# Reading an Antibody Interface on a Fungal Clr5 Domain

The surface at issue is a mostly helical face, where aromatic and leucine side chains sit among several acidic ones. It belongs to a Clr5 domain-containing protein from Sclerotiniaceae, a family of fungi. The binder is an antibody Fv, with chains VH and VL. Structures and effects on binding alike are computed estimates, not laboratory measurements.

Target: METQTIEFTVEQLLDLHRYWITELFIMDKKSEEEIVNLLHHHQINITSHTLHSYLSNWNLLTPRKR

Starting VH and VL: VH: QVQLQESGPGLVKPSETLSLTCTVSGGSISSSRYLWGWIRQPPGKGLEWIGSIYYSGITGYNPSLKSRVTISVDTSKNQFSLKMNSMTAADTAVYYCARIALRRVRRGSYDWTYVIDYWGQGTLVTVSS VL: QSALTQPPSVSGAPGQRVAISCTGSSANIGSGNYVHWYQQLPRTAPKLLIYGGSNRASGVPDRFSGSQSGTSASLVITGLQPEDEADYFCQSEDFFILSFVFGTGTKVTVL

Predicted starting complex, target first:
Amino acid sequence: METQTIEFTVEQLLDLHRYWITELFIMDKKSEEEIVNLLHHHQINITSHTLHSYLSNWNLLTPRKR
Amino acid sequence: QVQLQESGPGLVKPSETLSLTCTVSGGSISSSRYLWGWIRQPPGKGLEWIGSIYYSGITGYNPSLKSRVTISVDTSKNQFSLKMNSMTAADTAVYYCARIALRRVRRGSYDWTYVIDYWGQGTLVTVSS
Amino acid sequence: QSALTQPPSVSGAPGQRVAISCTGSSANIGSGNYVHWYQQLPRTAPKLLIYGGSNRASGVPDRFSGSQSGTSASLVITGLQPEDEADYFCQSEDFFILSFVFGTGTKVTVL
Repeated sequence: METQTIEFTVEQLLDLHRYWITELFIMDKKSEEEIVNLLHHHQINITSHTLHSYLSNWNLLTPRKR
Repeated sequence: QVQLQESGPGLVKPSETLSLTCTVSGGSISSSRYLWGWIRQPPGKGLEWIGSIYYSGITGYNPSLKSRVTISVDTSKNQFSLKMNSMTAADTAVYYCARIALRRVRRGSYDWTYVIDYWGQGTLVTVSS
Repeated sequence: QSALTQPPSVSGAPGQRVAISCTGSSANIGSGNYVHWYQQLPRTAPKLLIYGGSNRASGVPDRFSGSQSGTSASLVITGLQPEDEADYFCQSEDFFILSFVFGTGTKVTVL
């Protein structure tokens, strides 16, 4: 079996998948723990603290305006 | 509606570097929803993915071409580019630029996929002395 | 990176059914990577036909259908029309590593 891989850092993977993670969190209403578990399943090994920081930086933890 | 247009030389000498640019109009290249890709097709033959770029600069390359390919993006010009070193006759092909869109596979699923939803017209690049 | 295998050609009379196989491996389709299909009419750029295994792109007639299972995918055209004469390519995609692989292509001939 020949293995071919494209190597990305965690920061690159989260940046690349920002829209997908945003859809999970905002539209699908997945918890941060659920999203961390999905990412772990796909070999993206981050902590809940790290995910929380990205969600904050993306301004997704702020309640929607009225 | 987005449109993509390849530009660059149609003739490249053996061992020289191919340089192509794709100009995106009717939409912004700076989007977390899209990747921007290069695909080629030798005359009468199949399609080969060369590589893709996310507007922040993250790239994915076909492993068989990676050693001689560089894809870059210029968000201020709404363009992305391909450089391919050490061209040979085997690299003669129509080169396409493309938009790669993030789509949900089905409602109620976590599954998303990247799919090419717009292609440029293509530009023939011939490698000849 | 290995191409996905497709038959070089298939043919049918107008109104008939044709099917195009797309064979991958446990490393791509068998790992859950989704398959997309593109139609390339003569002397034109490809265009999206089917994505995510079975979803038709906007404007694609429902006589085109796709499926995938195990290590393979399939495109079926029912009610074959003369305008369906084209090359058809499958393509697998790995969402998490930006890996894209095309099939070898199938020419559909309408008799």

Residues are numbered sequentially along each chain, not by an antibody scheme.

In the starting model, VH supplies most of the contacts. Tyr54 and Ile58 in CDR-H2 lie against target Asp15 and Leu16, and Ser56 hydrogen-bonds to Asp15. In CDR-H3, Leu102 and Trp112 cover target Tyr19 and Trp20, Arg104 forms a salt bridge with target Asp28, and Tyr110 reaches target Leu24, Lys30 and Leu38. From VL, the CDR-L3 residues Phe95, Phe96 and Leu98 press on target His17, Trp20, Leu16 and their neighbors.

Each trial alters the parent sequence, meaning the best design so far.

## Trial 1: VH positions 54 and 114

Phenylalanine in place of VH Tyr54 and phenylalanine in place of VH Tyr114 are tried together. The pair is predicted to be deleterious, and the parent sequence stays. Tyr54 hydrogen-bonds to the backbone of target Asp15 and also packs there and on Leu16; Tyr114, in CDR-H3, only grazes Leu16 and His17. The variant's pose is too uncertain to read new contacts. Phenylalanine has no hydroxyl, so a lost hydrogen bond at position 54 is a plausible cause.

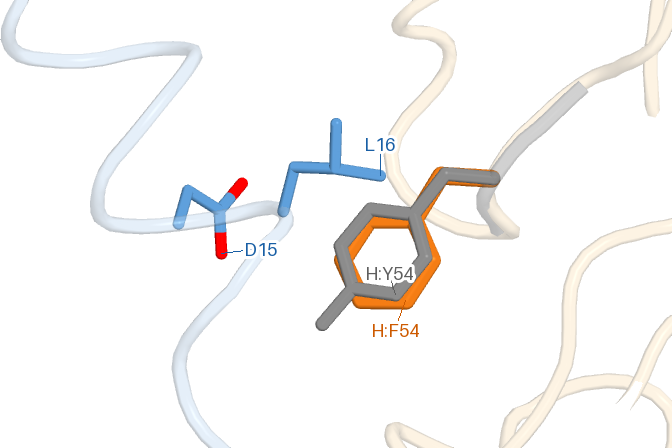
Phenylalanine in place of VH Tyr54 near target Asp15 and Leu16, laid onto the earlier pose; old side chain gray, new one orange, target residues blue. The close-ups each come from a single predicted structure, whose polar contacts are dashed; the description keeps to bonds found in a majority of the models.

## Trial 2: VH position 102 and VL position 98

This trial puts valine in place of VH Leu102 and glutamate in place of VL Leu98. Together the swaps are predicted to be deleterious, so neither is kept. Leu102 packs on target Tyr19 and Trp20, while VL Leu98 packs on Phe8 and Leu16. No reliable model of the variant's contacts is available. A charged glutamate probably suits the greasy pocket around Phe8 and Leu16 poorly, but the trial cannot separate the two swaps.

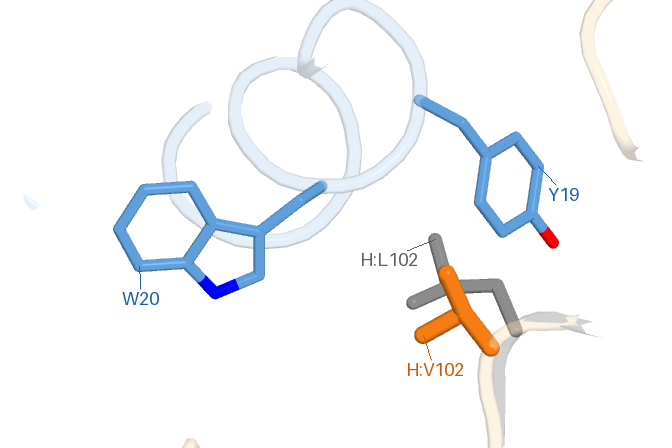
Valine in place of VH Leu102 near target Tyr19 and Trp20, laid onto the earlier pose.

## Trial 3: VH positions 61 and 102

The swaps are tryptophan in place of VH Tyr61, in CDR-H2, and serine in place of VH Leu102. This combination is predicted to be beneficial and becomes the parent sequence. Tyr61 has only a marginal contact with target Ile6, and Trp61 has no lasting one. Ser102 still packs on Tyr19 but gives up Trp20, while VH Ser32 now packs on target Arg18. These contacts do not clearly explain the gain, nor show which swap brings it.

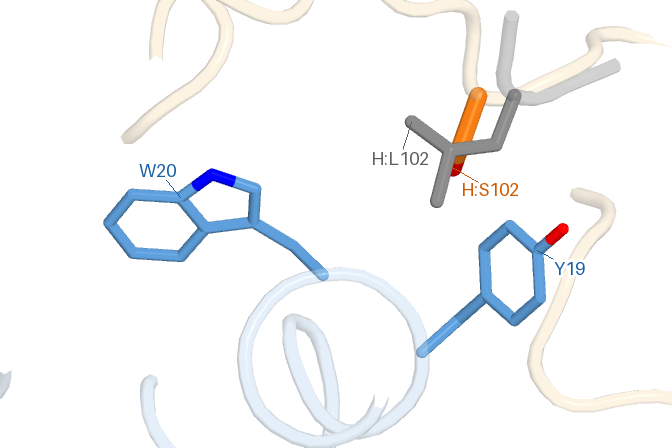
Serine in place of VH Leu102 near target Tyr19 and Trp20.

## Trial 4: VH position 112

Here tyrosine stands in place of VH Trp112, in CDR-H3. Predicted to be beneficial, the single swap joins the parent sequence. Tryptophan packs on target Tyr19, Trp20 and Glu23; tyrosine keeps all three and adds a hydrogen bond to Glu23. Nearby, VH Tyr110 also comes to pack on Asp28. The likely advantage is an aromatic ring that also offers a polar group to an acid.

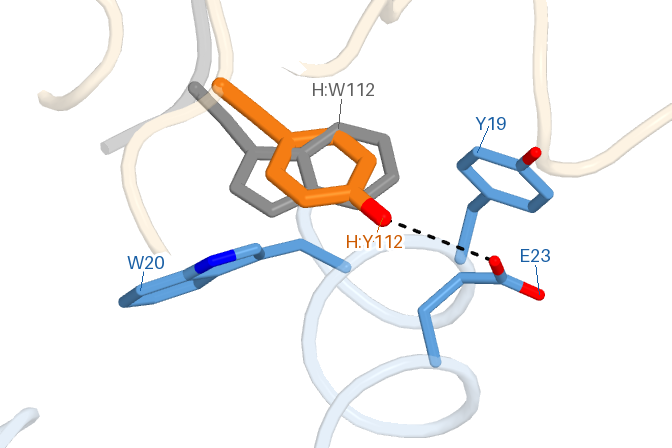
Tyrosine in place of VH Trp112 near target Tyr19, Trp20 and Glu23.

## Trial 5: VL position 100

Tyrosine in place of VL Phe100, in CDR-L3, is the only swap. It is predicted to be deleterious, and phenylalanine remains. Neither side chain has a steady contact with the target, so the contacts do not explain the loss. An effect within the antibody itself is possible but not shown.

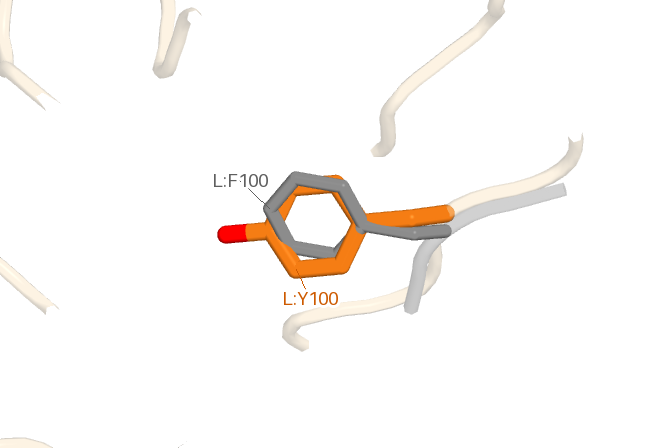
Tyrosine in place of VL Phe100, with no target residue close enough to be drawn.

## Trial 6: VH positions 35, 59, 102 and 104

Four VH swaps come together: arginine in place of Leu35, isoleucine in place of Thr59, threonine in place of Ser102 and serine in place of Arg104. The set is predicted to be strongly deleterious and is dropped. Arg35 gains packing on target Leu16 and a hydrogen bond to its backbone, Ile59 still only brushes Phe8, and Thr102 keeps its packing on Tyr19. Ser104, however, loses the salt bridge with Asp28. Contacts from VH Tyr112, VL Phe95 and VL Leu98 thin out too. Losing the positive charge opposite Asp28 may weigh heavily, though the swaps are not separated.

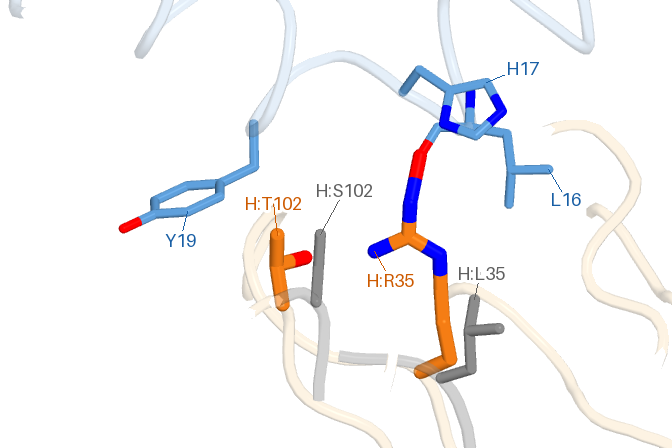
Arginine in place of VH Leu35 and threonine in place of VH Ser102, near target Leu16, His17 and Tyr19.

## Trial 7: VH positions 54, 110 and 114, VL position 96

The swaps are aspartate in place of VH Tyr54, tryptophan in place of VH Tyr110, arginine in place of VH Tyr114 and leucine in place of VL Phe96. Their joint effect is predicted to be strongly deleterious; the parent sequence is unchanged. Asp54 loses its hold on target Asp15 and Leu16. Trp110 leaves Trp20, Leu24, Asp28 and Lys30 for His41, and Leu96 keeps only Ile44 of its four partners. Arg114 does find the backbone of Leu16. The pose shifts, and the smaller, non-aromatic Leu96 may be one contributor among several.

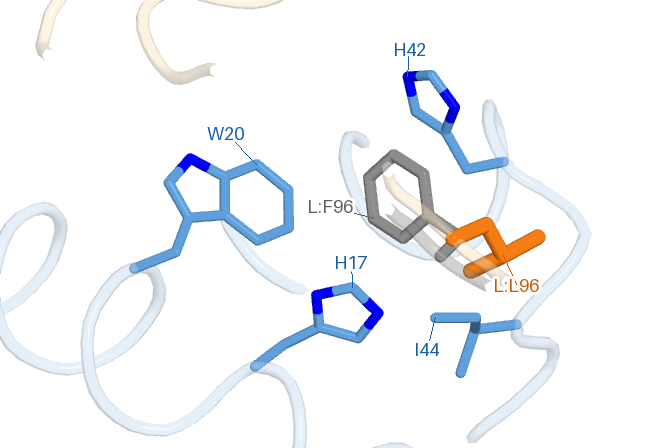
Leucine in place of VL Phe96 near target His17, Trp20, His42 and Ile44.

## Trial 8: VH position 114

Arginine in place of VH Tyr114 is now tested alone. The swap is predicted to be neutral, and tyrosine stays in the parent sequence. Tyr114 packs on target His17 and hydrogen-bonds to it. Arg114 keeps the hydrogen bond and adds packing on Leu16 and a hydrogen bond to its backbone. Small gains and losses in VH Ser32, VL Phe95 and VL Phe96 accompany this. Both side chains are long and polar enough to serve here, which probably explains the balance.

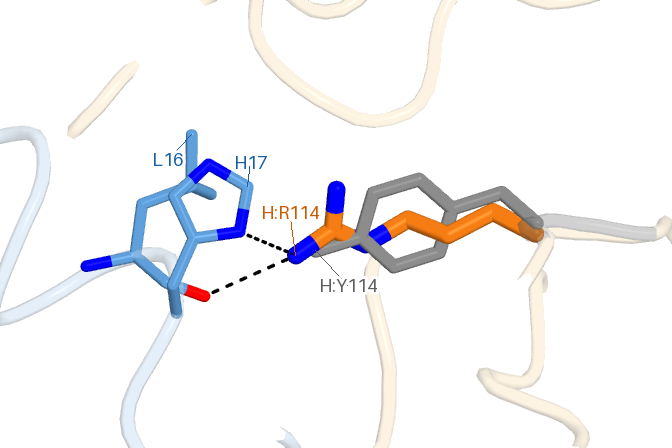
Arginine in place of VH Tyr114 near target Leu16 and His17.

## Trial 9: VH position 54

A single swap places aspartate in place of VH Tyr54. It is predicted to be strongly deleterious, and tyrosine remains. Asp54 still packs on target Leu16 but loses both the packing on Asp15 and the hydrogen bond to its backbone; VH Ser56 loses its hydrogen bond to Asp15 as well. A small acid beside another acid is a likely poor replacement for a large polar aromatic.

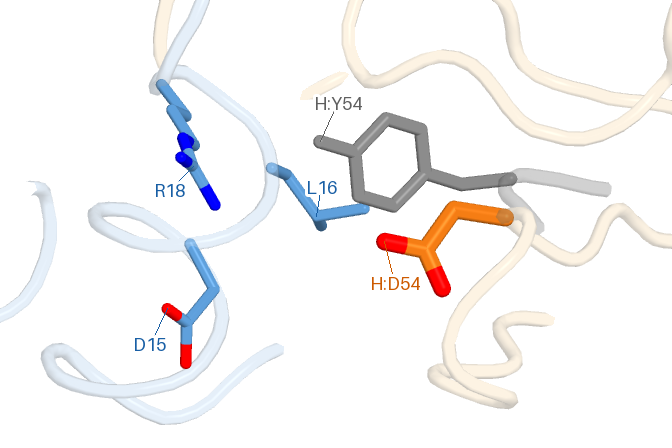
Aspartate in place of VH Tyr54 near target Asp15, Leu16 and Arg18.

## Trial 10: VH position 104 and VL position 97

Leucine in place of VH Arg104 is paired with threonine in place of VL Ile97, in CDR-L3. The pair is predicted to be strongly deleterious and is not adopted. Leu104 gives up the salt bridge with target Asp28 and, in a different pose, meets Thr3, Gln4 and Ile6. Position 97 makes only a fleeting contact before and after. Leucine cannot pair with an acid, so the missing charge is a reasonable suspect.

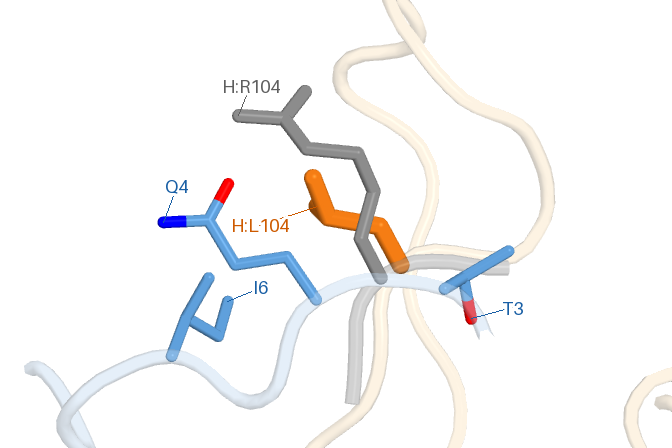
Leucine in place of VH Arg104 near target Thr3, Gln4 and Ile6, with the old binder laid onto the new pose.

## Trial 11: VH positions 33, 54, 58 and 104

Four VH swaps are combined: tyrosine in place of Arg33, lysine in place of Tyr54, aspartate in place of Ile58 and tryptophan in place of Arg104. Predicted to be strongly deleterious, they leave the parent sequence as it was. The parent contacts at stake are Arg33 on target Tyr19, Tyr54 on Asp15 and Leu16, Ile58 on Phe8, Gln12, Asp15 and Leu16, and Arg104 with Asp28. The new contacts cannot be modelled with confidence. Charge at position 58, where a greasy side chain meets Phe8 and Leu16, is one probable problem.

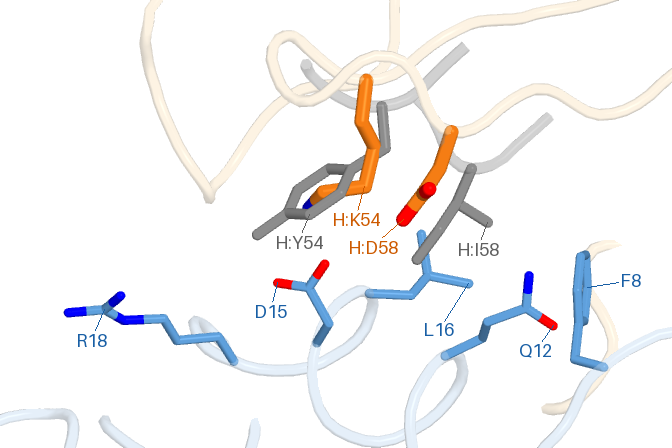
Aspartate in place of VH Ile58 and lysine in place of VH Tyr54, near target Phe8, Gln12, Asp15, Leu16 and Arg18, laid onto the earlier pose.

## Trial 12: VH positions 54 and 112

Valine in place of VH Tyr54 is combined with phenylalanine in place of VH Tyr112. The result is predicted to be strongly deleterious, and both tyrosines stay. Val54 scarcely reaches target Leu16 and leaves Asp15. Phe112 holds Trp20 and Glu23 but loses Tyr19 and the hydrogen bond to Glu23. New contacts, including a salt bridge from VH Arg104 to Glu23, do not compensate. Both swaps remove a hydroxyl, a likely shared weakness.

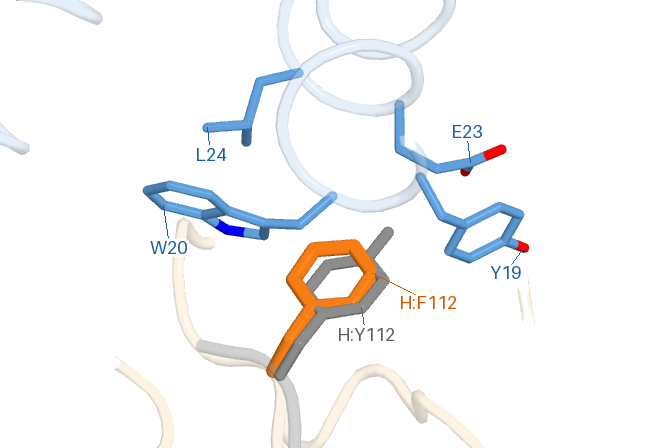
Phenylalanine in place of VH Tyr112 near target Tyr19, Trp20, Glu23 and Leu24.

## Trial 13: VH positions 56, 110 and 114, VL position 28

The swaps are threonine in place of VH Ser56, proline in place of VH Tyr110, arginine in place of VH Tyr114 and tyrosine in place of VL Asn28, in CDR-L1. As a group they are predicted to be beneficial, and all four enter the parent sequence. Thr56 keeps the hydrogen bond to target Asp15 and adds packing there. Pro110 retains its backbone hydrogen bond to Trp20 and packs on Leu38, but drops Leu24, Asp28 and Lys30. Arg114 hydrogen-bonds to the backbone of Leu16, and VL position 28 has no steady contact either way. Threonine's extra methyl may help, but the gain cannot be assigned to one swap.

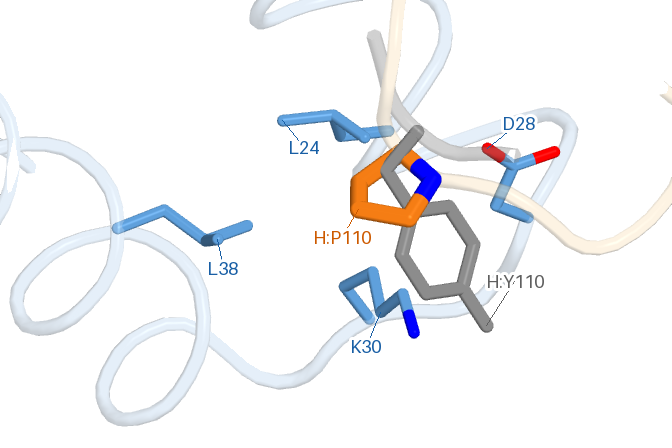
Proline in place of VH Tyr110 near target Leu24, Asp28, Lys30 and Leu38.

## Trial 14: VH position 111 and VL position 100

Glutamate in place of VH Asp111, in CDR-H3, accompanies tyrosine in place of VL Phe100. The pair is predicted to be deleterious and goes no further. Glu111 lightly touches target Trp20, Leu24 and Lys30, where Asp111 has no steady contact. Meanwhile VH Pro110 loses its backbone hydrogen bond to Trp20 and its packing on Leu38, though it now packs on Trp20, and VH Tyr112 hydrogen-bonds to Glu23. The longer acid may disturb its neighbor, but Tyr100 is also unfavorable by itself in Trial 5.

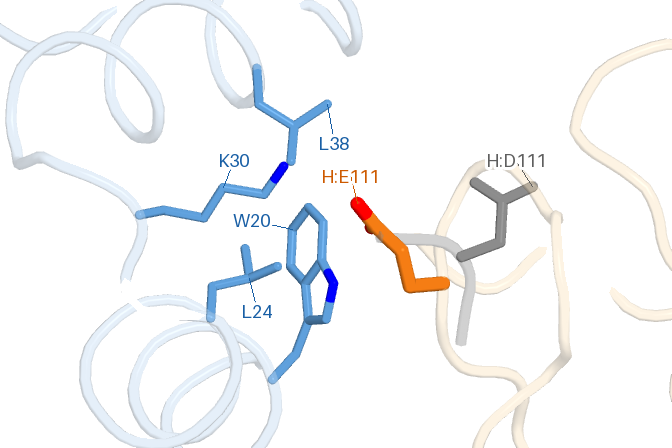
Glutamate in place of VH Asp111 near target Trp20, Leu24, Lys30 and Leu38.

## Trial 15: VH position 102

Arginine in place of VH Ser102 is a lone swap. It is predicted to be strongly deleterious, and serine is retained. Ser102 packs on target Tyr19; Arg102 instead packs on Met27 and forms a salt bridge with Asp28, in a different pose. The new charge pairing does not rescue the design, probably because so large a side chain cannot fit where serine does.

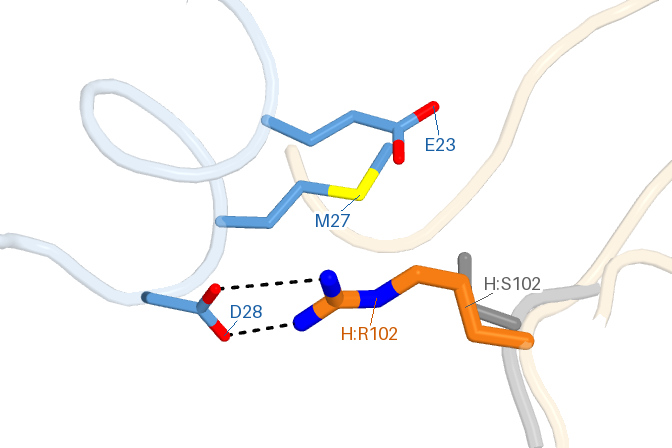
Arginine in place of VH Ser102 near target Glu23, Met27 and Asp28, with the old binder laid onto the new pose.

## Trial 16: VH positions 32 and 114

Valine in place of VH Ser32, in CDR-H1, is joined by glutamate in place of VH Arg114. Together they are predicted to be deleterious, and the parent sequence stands. Val32 keeps the packing on target Arg18 and Tyr19, whereas Glu114 loses the hydrogen bond to the backbone of Leu16. That loss makes position 114 the likelier source, though the swaps are not separated.

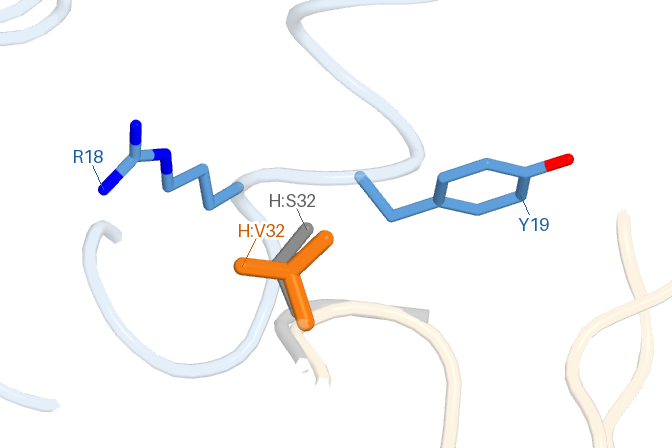
Valine in place of VH Ser32 near target Arg18 and Tyr19.

## The final design

The overall best is the sequence from Trial 13, predicted to be far better than the start. Its modelled interface carries moderate confidence.

Final VH and VL: VH: QVQLQESGPGLVKPSETLSLTCTVSGGSISSSRYLWGWIRQPPGKGLEWIGSIYYTGITGWNPSLKSRVTISVDTSKNQFSLKMNSMTAADTAVYYCARIASRRVRRGSPDYTRVIDYWGQGTLVTVSS VL: QSALTQPPSVSGAPGQRVAISCTGSSAYIGSGNYVHWYQQLPRTAPKLLIYGGSNRASGVPDRFSGSQSGTSASLVITGLQPEDEADYFCQSEDFFILSFVFGTGTKVTVL

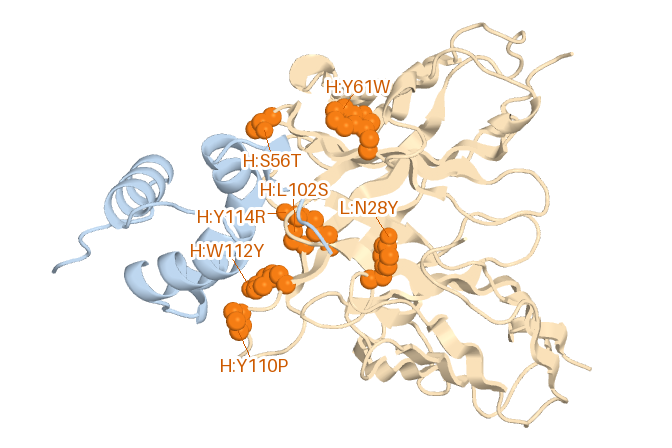
The whole final complex, with the target pale blue, the binder pale orange and the side chains that differ from the start as orange spheres.

## What this target wants from a binder

The predictions favor tyrosine at VH position 54, where a polar aromatic meets target Asp15 and Leu16. Aspartate alone is strongly unfavorable there, and phenylalanine, lysine and valine appear only in losing combinations. Beside it, threonine at 56 and a greasy residue at 58 fit the model, though neither is tested alone.

Near target Tyr19, Trp20 and Glu23, tyrosine is favored over tryptophan at VH position 112. Its hydrogen bond to Glu23 is absent from the final model, so that explanation stays tentative. Position 102 appears to want a small side chain: serine arrives in a winning pair, and arginine alone fails badly.

VH Arg104 is worth keeping opposite target Asp28. Serine, leucine and tryptophan all accompany large losses, but always with other swaps. At position 114, tyrosine and arginine are about equal, while glutamate appears in a losing pair. Proline at 110 comes with a gain whose source is unresolved.

On VL, the predictions favor keeping Phe96 and Leu98 against the target's aromatic and greasy surface, with the caution that their replacements were never isolated. Phe100 is also best left alone, for reasons the contacts do not reveal. Above all, avoid placing an acid beside Asp15, or trading a well-fitted side chain for a larger one merely to gain a salt bridge.